# Antibody design against a Eurybiavirus DUF1825 protein

A tyrosine on the target lay where the two antibody chains met, touched by the third loop of each. The target was a DUF1825 domain-containing protein from Eurybiavirus, possibly a single domain of it, and the binder was an antibody Fv. All structures and binding effects described here were computed, not measured.

Target sequence: MKFFQSEVVQQELHQMQELYMDINKMGLMLSLDQKKEQLQKMMRLIEIQQTMYMRVSLSEDPEAKKLVDQVKNAAAMLGMPKEEIGPQFYDKLKENVRKMMKELPE

Starting design: VH: EVQLVESGGGLVQPGGSLRLSCAASGFTFSIYGMNWVRQAPGKGLEWVSYISSSGSSTYYADSVKGRFTISRDNAKNSLYLQMNSLRAEDTAVYYCARMRITLFRPSGLDHWGQGTLVTVSS VL: DIQLTQSPSSLSASVGDRVTITCQASQDIFFFLNWYQQKPGKAPKLLIYDNSNLQTGVPSRFSGSGSGTDFTFTISSLQPEDIATYYCQQDASGFRLTFGGGTKVEIK

Predicted complex (target, then binder):
């Protein structure tokens, strides 16, 4: 079966795109509450990306396998060690977002 | 084989309207964000509009905002551009283009149609 | 909007020559730059995404490098079929894309 025919996969891909658009629509001049909202959306986006990475890693679909290669390319562009490529990539991204949340003024 | 075929171009007077269509085949259309990109004769590429895979979110270039409306029908594998209040500077070949799916960030227009010519002239 | 300035606007080179095209962004775009080839009368074709990653099926003589505001596209050994106009394009500002002005490459 084709990986991208799955209703769950399609729903998650839709959510990822909408979250990414929402984050980018918020612009640069953010109030404290707006910045908290943006970081929460970023966390949710990373969580869906990680779930999708796991689904793709279990798939035999060649088109799905291309998405794994793209994550490997992105991790390399960010300078991450070889051993941090995979699900741990997303754990690192989530940790960075959590640090940004803690650094916000009250 | 991924195919995108634009139609609906033609000659129209300033202030007129046209509706462009892009028929998609050979891939799961409903999961891809889609773009319109135009190219005036002898000129470079200009991005026009983006629509999310579900159709719920849209972006427009400032030059067309308020005049153009992007839409899609996932059941018909079709993308549309409604162009109203057309101006001479809208004269161009209009391409539909597919945004790459990624698990990080959207980037790159990996498949393009052959384009449809819109000419706005008195 | 982020402006992209390509240089040169045109060039002529011999088969086998190394060709270099630059793209300069008006602000830091990290590595979020793509390169396209457009042959006369045809639609653009994606060659390179995210600065340095070759799209499937693209010959290895094409490459990209740089980051931040300064990017370079290279054809290591120009072939006759590489006659085209090349465009850089950024997607760092969300879904508001911009393209460079293009570089026309000809064989002399």
């Amino acid at each position: 079966m084709k990986f991208f025919q799955s209703e769950v996969v399609q729903q998650e891909l839709h959510q990822m795109q909408e979250l990414y658009m929402d984050i980018n629509k918020m612009g640069l001049m953010l109030s404290l509450d707006q910045k908290k909202e943006q970081l929460q959306k970023m966390m949710r986006l990373i969580e869906i990306q990680q779930t999708m990475y796991m689904r793709v890693s279990l798939s035999e679909d060649p088109e799905a396998k291309k998405l794994v290669d793209q994550v490997k390319n992105a991790a390399a562009m960010l300078g991450m060690p070889k051993e941090e490529i995979g699900p741990q990539f997303y754990d690192k991204l989530k940790e960075n977002v959590r640090k940004m949340m803690k650094e916000l003024p009250e | 084989e991924v195919q995108l075929v634009e139609s609906g171009g033609g000659l129209v007077q300033p202030g007129g309207s046209l509706r462009l269509s892009c028929a998609a085949s050979g891939f799961t259309f409903s999961i891809y964000g889609m773009n319109w990109v135009r190219q005036a004769p002898g000129k470079g590429l200009e991005w026009v509009s983006y629509i999310s895979s579900s159709g719920s979110s849209t972006y427009y270039a400032d030059s067309v905002k308020g005049r153009f409306t992007i839409s899609r029908d996932n059941a018909k594998n079709s993308l549309y551009l409604q162009m109203n209040s057309l101006r001479a500077e809208d004269t161009a070949v209009y391409y539909c283009a597919r945004m790459r799916i990624t698990l990080f960030r959207p980037s790159g227009l990996d498949h393009w149609g052959q384009g449809t010519l819109v000419t706005v002239s008195s | 909007d982020i402006q992209l300035t390509q240089s040169p606007s045109s060039l002529s080179a011999s088969v086998g020559d190394r060709v270099t095209i630059t793209c300069q962004a008006s602000q830091d775009i990290f590595f979020f730059l793509n390169w396209y080839q457009q042959k006369p009368g045809k639609a653009p074709k994606l060659l390179i995404y995210d600065n340095s990653n070759l799209q499937t099926g693209v010959p290895s003589r094409f490459s990209g490098s740089g980051s931040g505001t300064d990017f370079t596209f290279t054809i290591s050994s120009l072939q006759p079929e590489d006659i085209a106009t090349y465009y850089c394009q950024q997607d760092a500002s969300g879904f508001r894309l911009t393209f460079g002005g293009g570089t026309k490459v000809e064989i002399k």

Numbering is sequential along each chain. The tyrosine was target Tyr20, part of a largely helical site. In the starting design, CDR-H2 lay along target His14 to Lys25, CDR-H3 reached a hydrophobic patch around target Leu67 and Phe89, and the light chain covered target Asn73 to Leu78. Each variant was compared with the parent sequence, meaning the best design up to that point.

## The edges of the site

Heavy-chain Ser56 to Arg, with light-chain Asn51 to Ser and Asn53 to His, left predicted binding about the same. The arginine only grazed target Glu18, which the serine had hydrogen-bonded. Light-chain His53 kept the contact with target Asn73 and added Met77, while Ser51 made no steady contact. The parent sequence was kept.

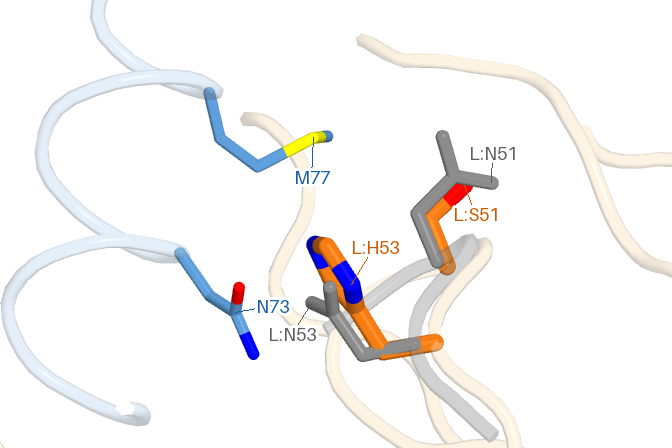
Light-chain Asn53 to His and Asn51 to Ser near target Asn73 and Met77, with old side chains gray, new ones orange and target residues blue. Dashes in these pictures mark polar contacts in a single prediction; the text goes by what most predictions agree on, which may be fewer bonds.

## CDR-H3 and target Tyr20

Heavy-chain Arg100 to Gly and Arg105 to Gly, with light-chain Ser52 to Ala, were predicted to diminish binding sharply. Arg105 had hydrogen-bonded to target Tyr20 and rested against it, whereas glycine hardly reached it. Position 100 lost a faint contact with target Gln70, and light-chain Tyr49 lost its hydrogen bond to target Asn73. Glycine frees the backbone, so the loop may also have loosened.

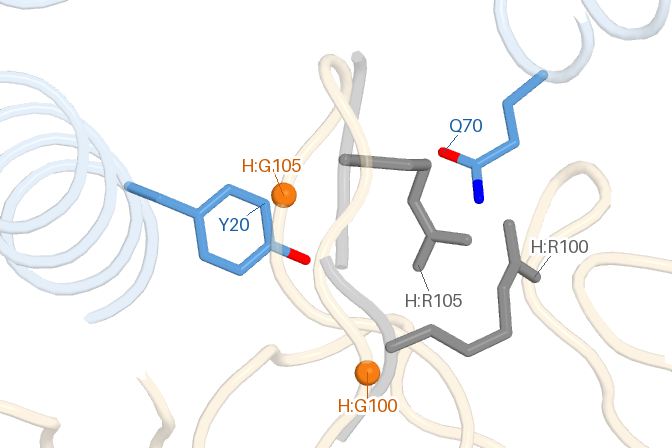
Heavy-chain Arg105 to Gly and Arg100 to Gly, with target Tyr20 and Gln70.

A variant combining heavy-chain Ile101 to Phe and Arg105 to Gly with light-chain Asn53 to Leu was predicted to bind far worse. Ile101 had rested on target Leu67, and Asn53 on target Asn73. No reliable binding pose emerged, so the new contacts could not be read.

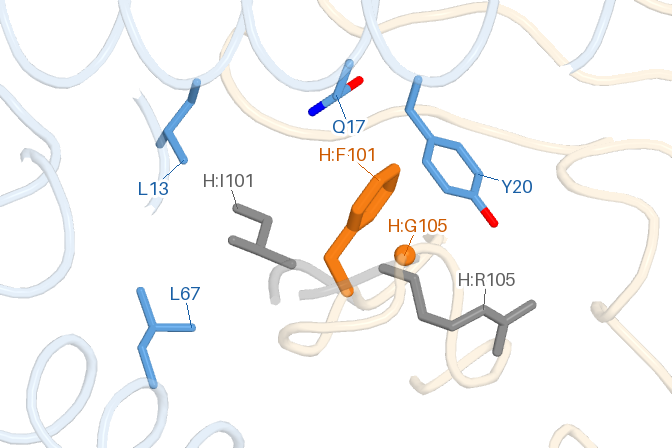
Heavy-chain Ile101 to Phe and Arg105 to Gly, overlaid on the parent pose near target Leu13, Gln17, Tyr20 and Leu67.

With heavy-chain Arg100 to Leu and Arg105 to Gly, plus light-chain Ser52 to Ala, predicted binding was again much weaker. Leucine in place of glycine at position 100 offered no rescue and found no steady partner. The hydrogen bond to target Tyr20 was gone, as were those from heavy-chain Ser52 and Ser57 to target Glu18.

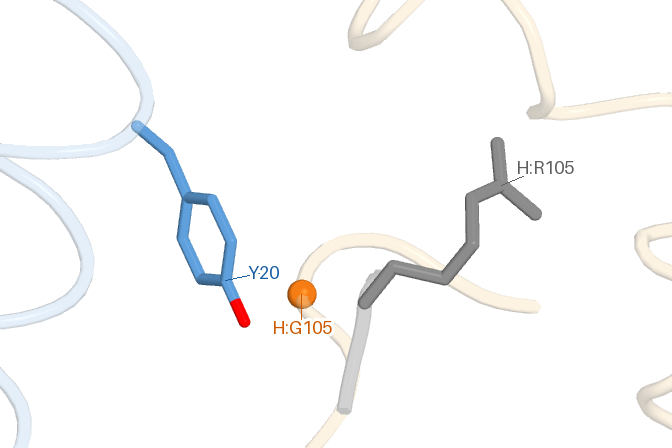
Heavy-chain Arg105 to Gly beside target Tyr20.

Heavy-chain Thr28 to Ser, Ile31 to Leu and Arg105 to Gly were predicted to impair binding severely. In the parent sequence, Thr28 hydrogen-bonded to target Gln5 and Ile31 nestled against target Phe4, Gln10 and Leu13. The variant could not be placed with confidence. Gly105 was common to these large losses and so the likeliest cause, although it was never tested alone. None of the variants carrying it was kept.

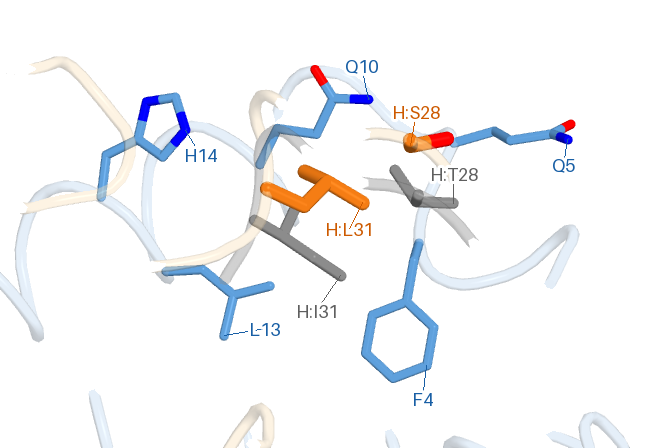
Heavy-chain Ile31 to Leu and Thr28 to Ser, with target Phe4, Gln5, Gln10, Leu13 and His14.

## Aromatic contacts on target Met21, Leu78 and Phe89

Heavy-chain Gly33 to Ser and Tyr50 to Ser, with light-chain Phe31 to Tyr, made little difference to predicted binding. Heavy-chain position 50 let go of target Met21, but nearby Ser52 picked it up and Ser33 brushed it, perhaps compensating. Light-chain Tyr31 lay on target Met77 as the phenylalanine had. The parent sequence stayed in place.

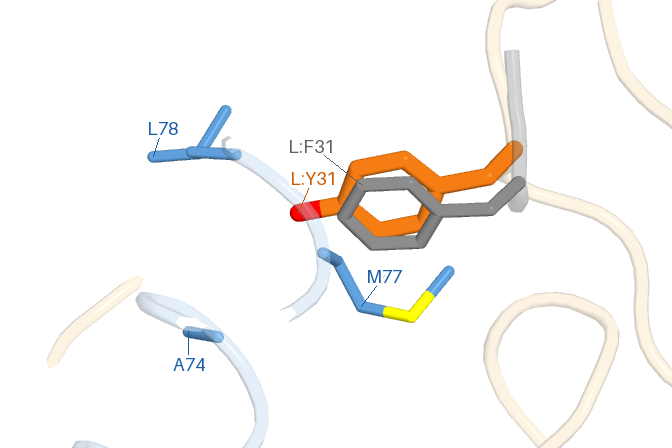
Light-chain Phe31 to Tyr near target Ala74, Met77 and Leu78.

Heavy-chain Phe104 to Ser, with light-chain Tyr49 to Ser and Gly94 to Ser, was predicted to bind worse. Heavy-chain Ser104 kept the backbone hydrogen bond to target Gln49 but lost the ring's contacts with Ala74, Leu78 and Phe89, probably leaving that greasy pocket unfilled. Light-chain Ser49 no longer reached target Asn73, a second possible cause, and Ser94 remained marginal.

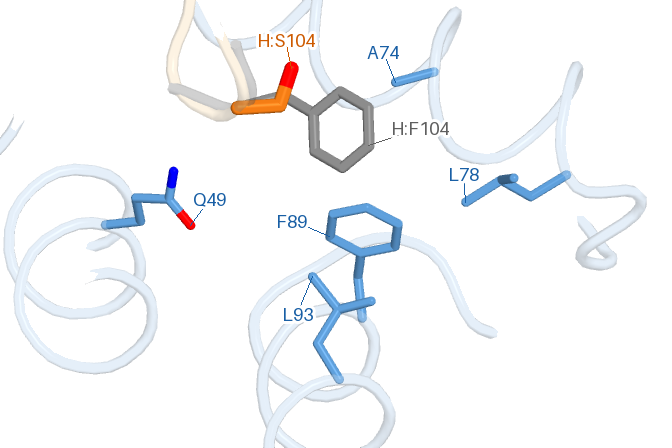
Heavy-chain Phe104 to Ser among target Gln49, Ala74, Leu78, Phe89 and Leu93.

Predicted binding was far weaker for heavy-chain Ser54 to Thr and Phe104 to Arg with light-chain Phe95 to Tyr. Arg104 still touched target Ala74 but not Leu78 or Phe89, and a charged group was presumably a poor match for them. Thr54 lost the hydrogen bond to target Glu18, while light-chain Tyr95 preserved the contacts with target Tyr20 and Met21. Neither Phe104 variant was kept.

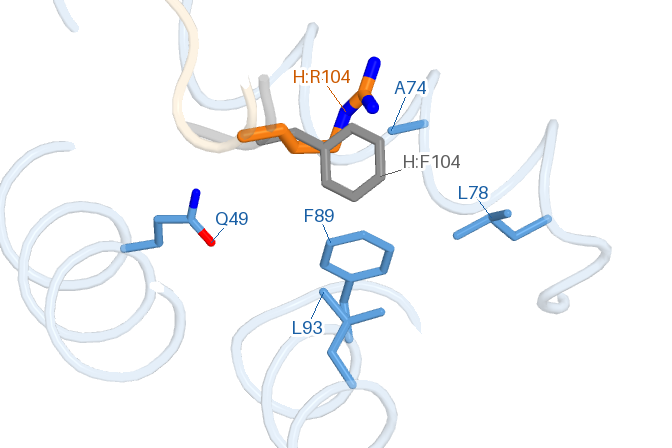
Heavy-chain Phe104 to Arg with target Gln49, Ala74, Leu78, Phe89 and Leu93.

## CDR-L2 and the helix bearing target Ala74

Heavy-chain Arg105 to Ala, with light-chain Asp50 to Tyr and Ser52 to Gln, was predicted to boost binding. Light-chain Asp50 and Ser52 had only skimmed target Met77. Now Tyr50 settled on target Ala74 and Gln52 on Met77, and heavy-chain Phe104 also reached target Leu93. A ring plausibly suited the small, nonpolar alanine better than a carboxylate, though no mutation was isolated.

Heavy-chain Ala105 gave up the hydrogen bond to target Tyr20, so that bond was dispensable here. The earlier Gly105 losses may therefore have reflected backbone flexibility more than the missing arginine. This variant became the parent sequence.

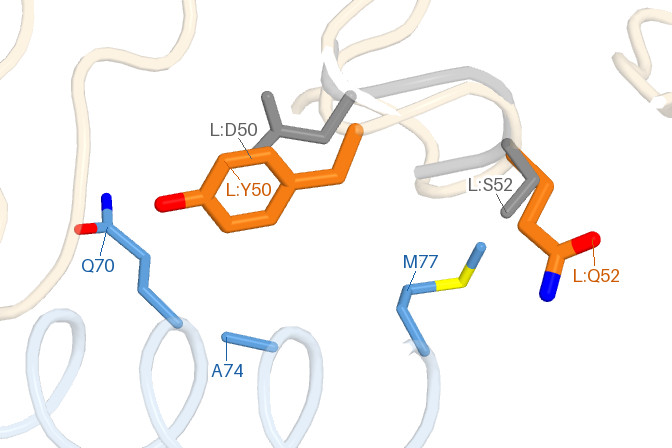
Light-chain Asp50 to Tyr and Ser52 to Gln, with target Gln70, Ala74 and Met77.

Heavy-chain Ser54 to Thr, with light-chain Tyr49 to Phe and Asn51 to Tyr, was predicted to impair binding greatly. Thr54 retained its contacts with target His14 and Glu18 this time. Light-chain Phe49 lacked the hydroxyl that had bonded to target Asn73, and as Tyr51 came onto target Met77, Tyr50 shifted there from Ala74. These light-chain changes seemed the likelier cause, although Thr54 had also featured in an earlier large loss. The variant was dropped.

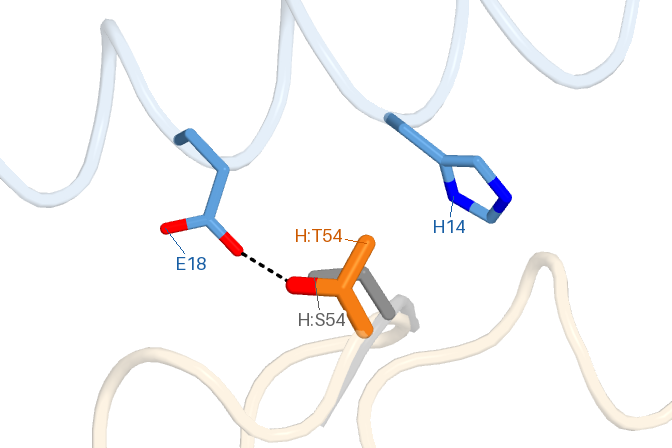
Heavy-chain Ser54 to Thr beside target His14 and Glu18.

## CDR-H2 and the acidic face

Heavy-chain Ser56 to Arg and Ser57 to Gln, with light-chain Gln52 to Ala, were predicted to improve binding. Arg56 replaced the serine's hydrogen bond to target Glu18 with a salt bridge and lay against that side chain. Gln57 gave up contact with target Met21 but hydrogen-bonded to the Glu18 backbone and to Asp22. Long side chains that donate hydrogen bonds are a natural fit for such an acidic surface.

Arg56 had formed no salt bridge in the earlier variant that retained Ser57, so its benefit may have depended on its neighbour. Light-chain Ala52 lost the contact with target Met77, which suggested that Gln52 had not been essential. All three mutations were carried into the new parent sequence.

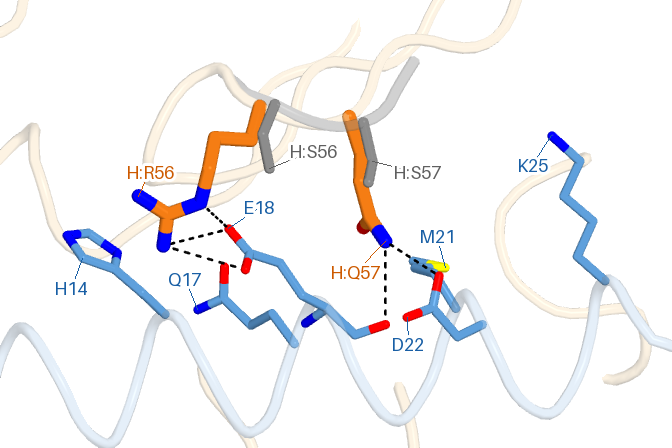
Heavy-chain Ser57 to Gln and Ser56 to Arg, with target residues including Glu18, Met21, Asp22 and Lys25.

The combination of heavy-chain Tyr32 to Leu, Tyr59 to Thr and Thr102 to Gly was predicted to bind worse and was set aside. The clearest loss was at position 59, where tyrosine had covered target Met21 and Lys25 and threonine scarcely reached Lys25. Positions 32 and 102 had made only faint contacts, though their replacement could have altered loop shape.

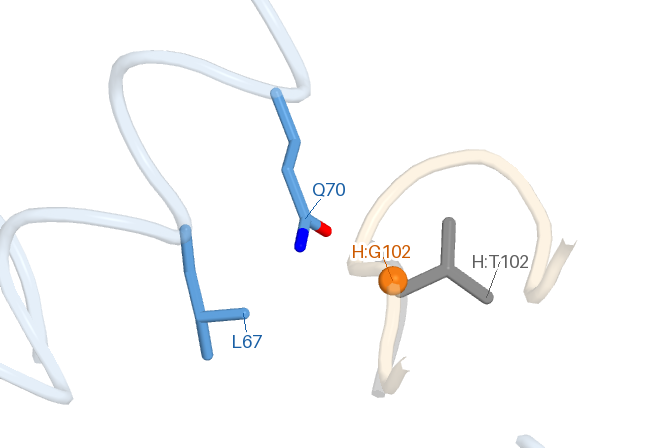
Heavy-chain Thr102 to Gly near target Leu67 and Gln70.

## The tip of CDR-H3 and the hydrophobic patch

Heavy-chain Arg56 to Tyr, Leu103 to Arg and Phe104 to Trp were predicted to diminish binding drastically. Leu103 had been surrounded by target Met16, Met52, Tyr53, Leu67 and Val71, an unlikely home for a charge. Tryptophan may have been too large for the Phe104 pocket, and tyrosine could not form the salt bridge to target Glu18. With no dependable pose, these explanations remained conjecture.

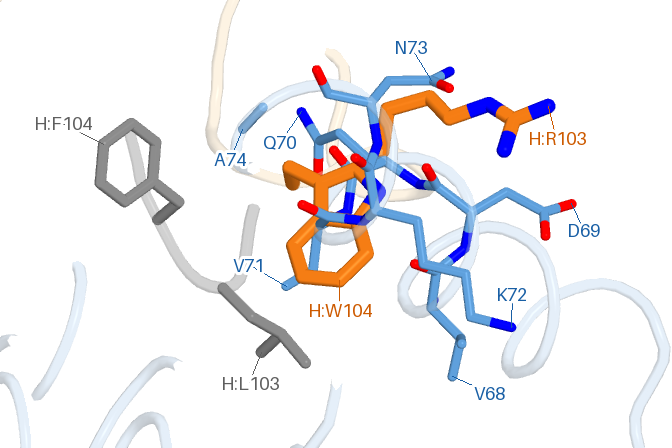
Heavy-chain Phe104 to Trp and Leu103 to Arg, overlaid on the parent pose beside target Val68 through Ala74.

Heavy-chain Ile31 to Tyr and Leu103 to Tyr, with light-chain Phe95 to Leu, were also predicted to bind far worse. Again the pose was uncertain. Both tyrosines replaced well-packed aliphatic side chains and may have crowded the target, whereas light-chain Phe95 had by then only a glancing contact with target Met21.

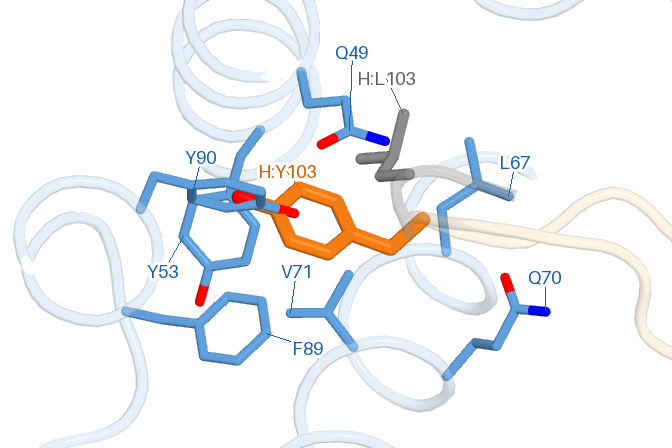
Heavy-chain Leu103 to Tyr, overlaid on the parent pose among target residues including Tyr53, Leu67, Val71 and Tyr90.

Heavy-chain Ile101 to Phe, with light-chain Asn51 to Asp and Asn53 to Leu, gave much weaker predicted binding. Phe101 added contact with target Leu13 and a backbone hydrogen bond to Gln70, and light-chain Leu53 added target Met77, while Asp51 made no steady contact. However, light-chain Tyr49 lost target Asn73 and Tyr50 lost target Ala74, which may have outweighed the gains. The parent sequence outlasted all three of these variants.

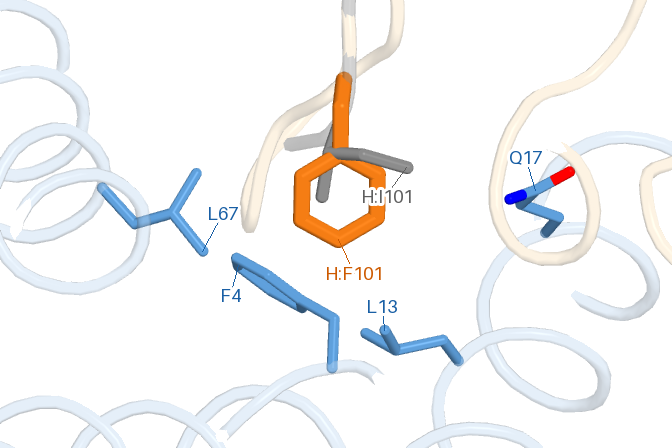
Heavy-chain Ile101 to Phe with target Phe4, Leu13, Gln17 and Leu67.

## Light-chain position 50 and the heavy-chain loops

Heavy-chain Thr28 to Val, with light-chain Phe31 to Ile and Tyr50 to His, was predicted to impair binding. Val28 gained a firmer contact with target Phe4. Light-chain Ile31 held target Met77 but not Leu78, His50 left target Ala74, and the Tyr49 bond to target Asn73 disappeared. The smaller side chains probably covered this helix less well.

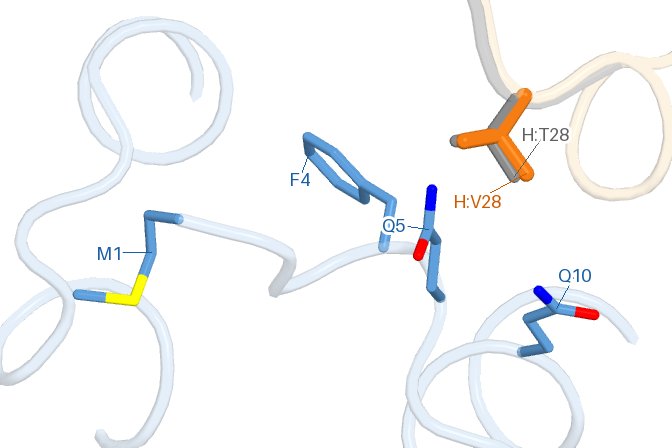
Heavy-chain Thr28 to Val near target Met1, Phe4, Gln5 and Gln10.

For heavy-chain Thr102 to Ile and Phe104 to Met with light-chain Tyr50 to Trp, predicted binding was far weaker. Thr102 had been peripheral, but Phe104 and Tyr50 had both rested on target Ala74. Methionine's hydrophobicity may not have replaced the ring's shape, although the lack of a trustworthy pose left the cause open.

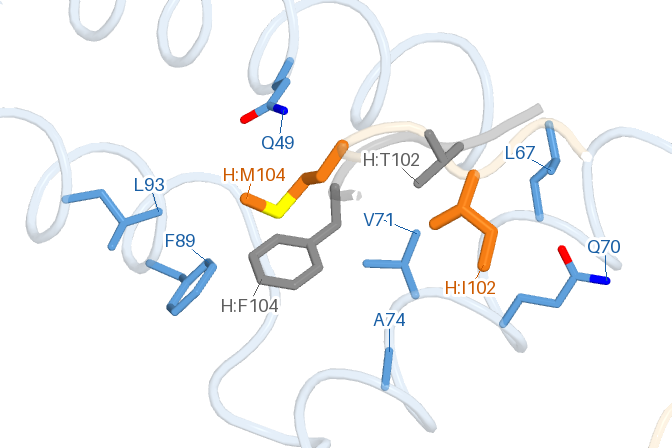
Heavy-chain Phe104 to Met and Thr102 to Ile, with target residues including Gln70, Ala74, Phe89 and Leu93.

Heavy-chain Tyr32 to His and Gly33 to Tyr, with light-chain Tyr50 to Ser, were predicted to bind much worse. Light-chain Ser50 lost target Ala74, and heavy-chain His32 made no steady contact. Tyr33 pressed against target Gln17, while Gln57 lost its hydrogen bonds to target Glu18 and Asp22, so the added bulk may have displaced CDR-H2. None of these position 50 variants was kept.

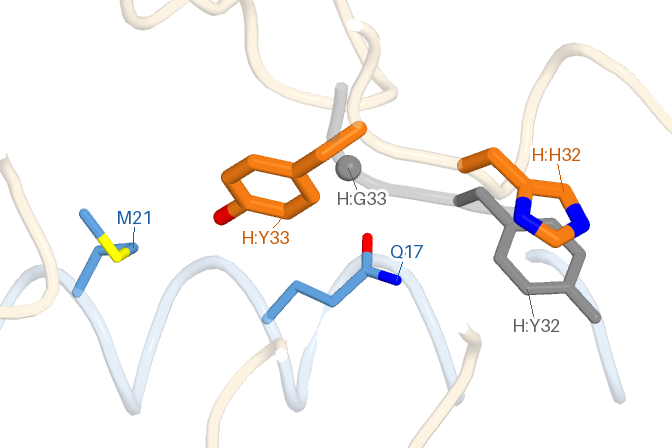
Heavy-chain Gly33 to Tyr and Tyr32 to His, with target Gln17 and Met21.

## What the predictions favor

The best design overall was the variant that introduced heavy-chain Arg56 and Gln57 together. It had a confidently modelled interface and was predicted to bind better than the start. It carried heavy-chain Ser56 to Arg, Ser57 to Gln and Arg105 to Ala, and light-chain Asp50 to Tyr and Ser52 to Ala.

Final design: VH: EVQLVESGGGLVQPGGSLRLSCAASGFTFSIYGMNWVRQAPGKGLEWVSYISSSGRQTYYADSVKGRFTISRDNAKNSLYLQMNSLRAEDTAVYYCARMRITLFAPSGLDHWGQGTLVTVSS VL: DIQLTQSPSSLSASVGDRVTITCQASQDIFFFLNWYQQKPGKAPKLLIYYNANLQTGVPSRFSGSGSGTDFTFTISSLQPEDIATYYCQQDASGFRLTFGGGTKVEIK

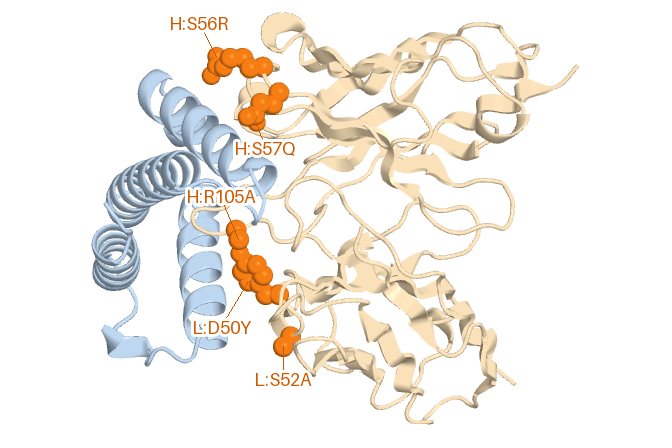
The final complex, with the target pale blue, the binder pale orange and side chains that differ from the start as orange spheres.

Because mutations came in groups, preferences at single positions remained inferences. The predictions favored heavy-chain Leu103 and Phe104 in the hydrophobic patch, with Ile101 on target Leu67 and Ile31 against target Phe4 and Leu13. On the acidic face, they favored a positive side chain at heavy-chain 56 and a long polar one at 57, facing target Glu18 and Asp22, with Tyr59 over target Met21 and Lys25. On the light chain, they favored the Tyr49 hydroxyl for target Asn73, Tyr50 on target Ala74, and an aromatic residue at 31 over target Met77.

Beside target Tyr20, alanine sufficed at heavy-chain 105. The predictions argued against glycine there, charge or altered size at heavy-chain 103 and 104, and bulk at heavy-chain 33. They also disfavored combinations that gained new contacts while pulling light-chain Tyr49 and Tyr50 away from their target partners.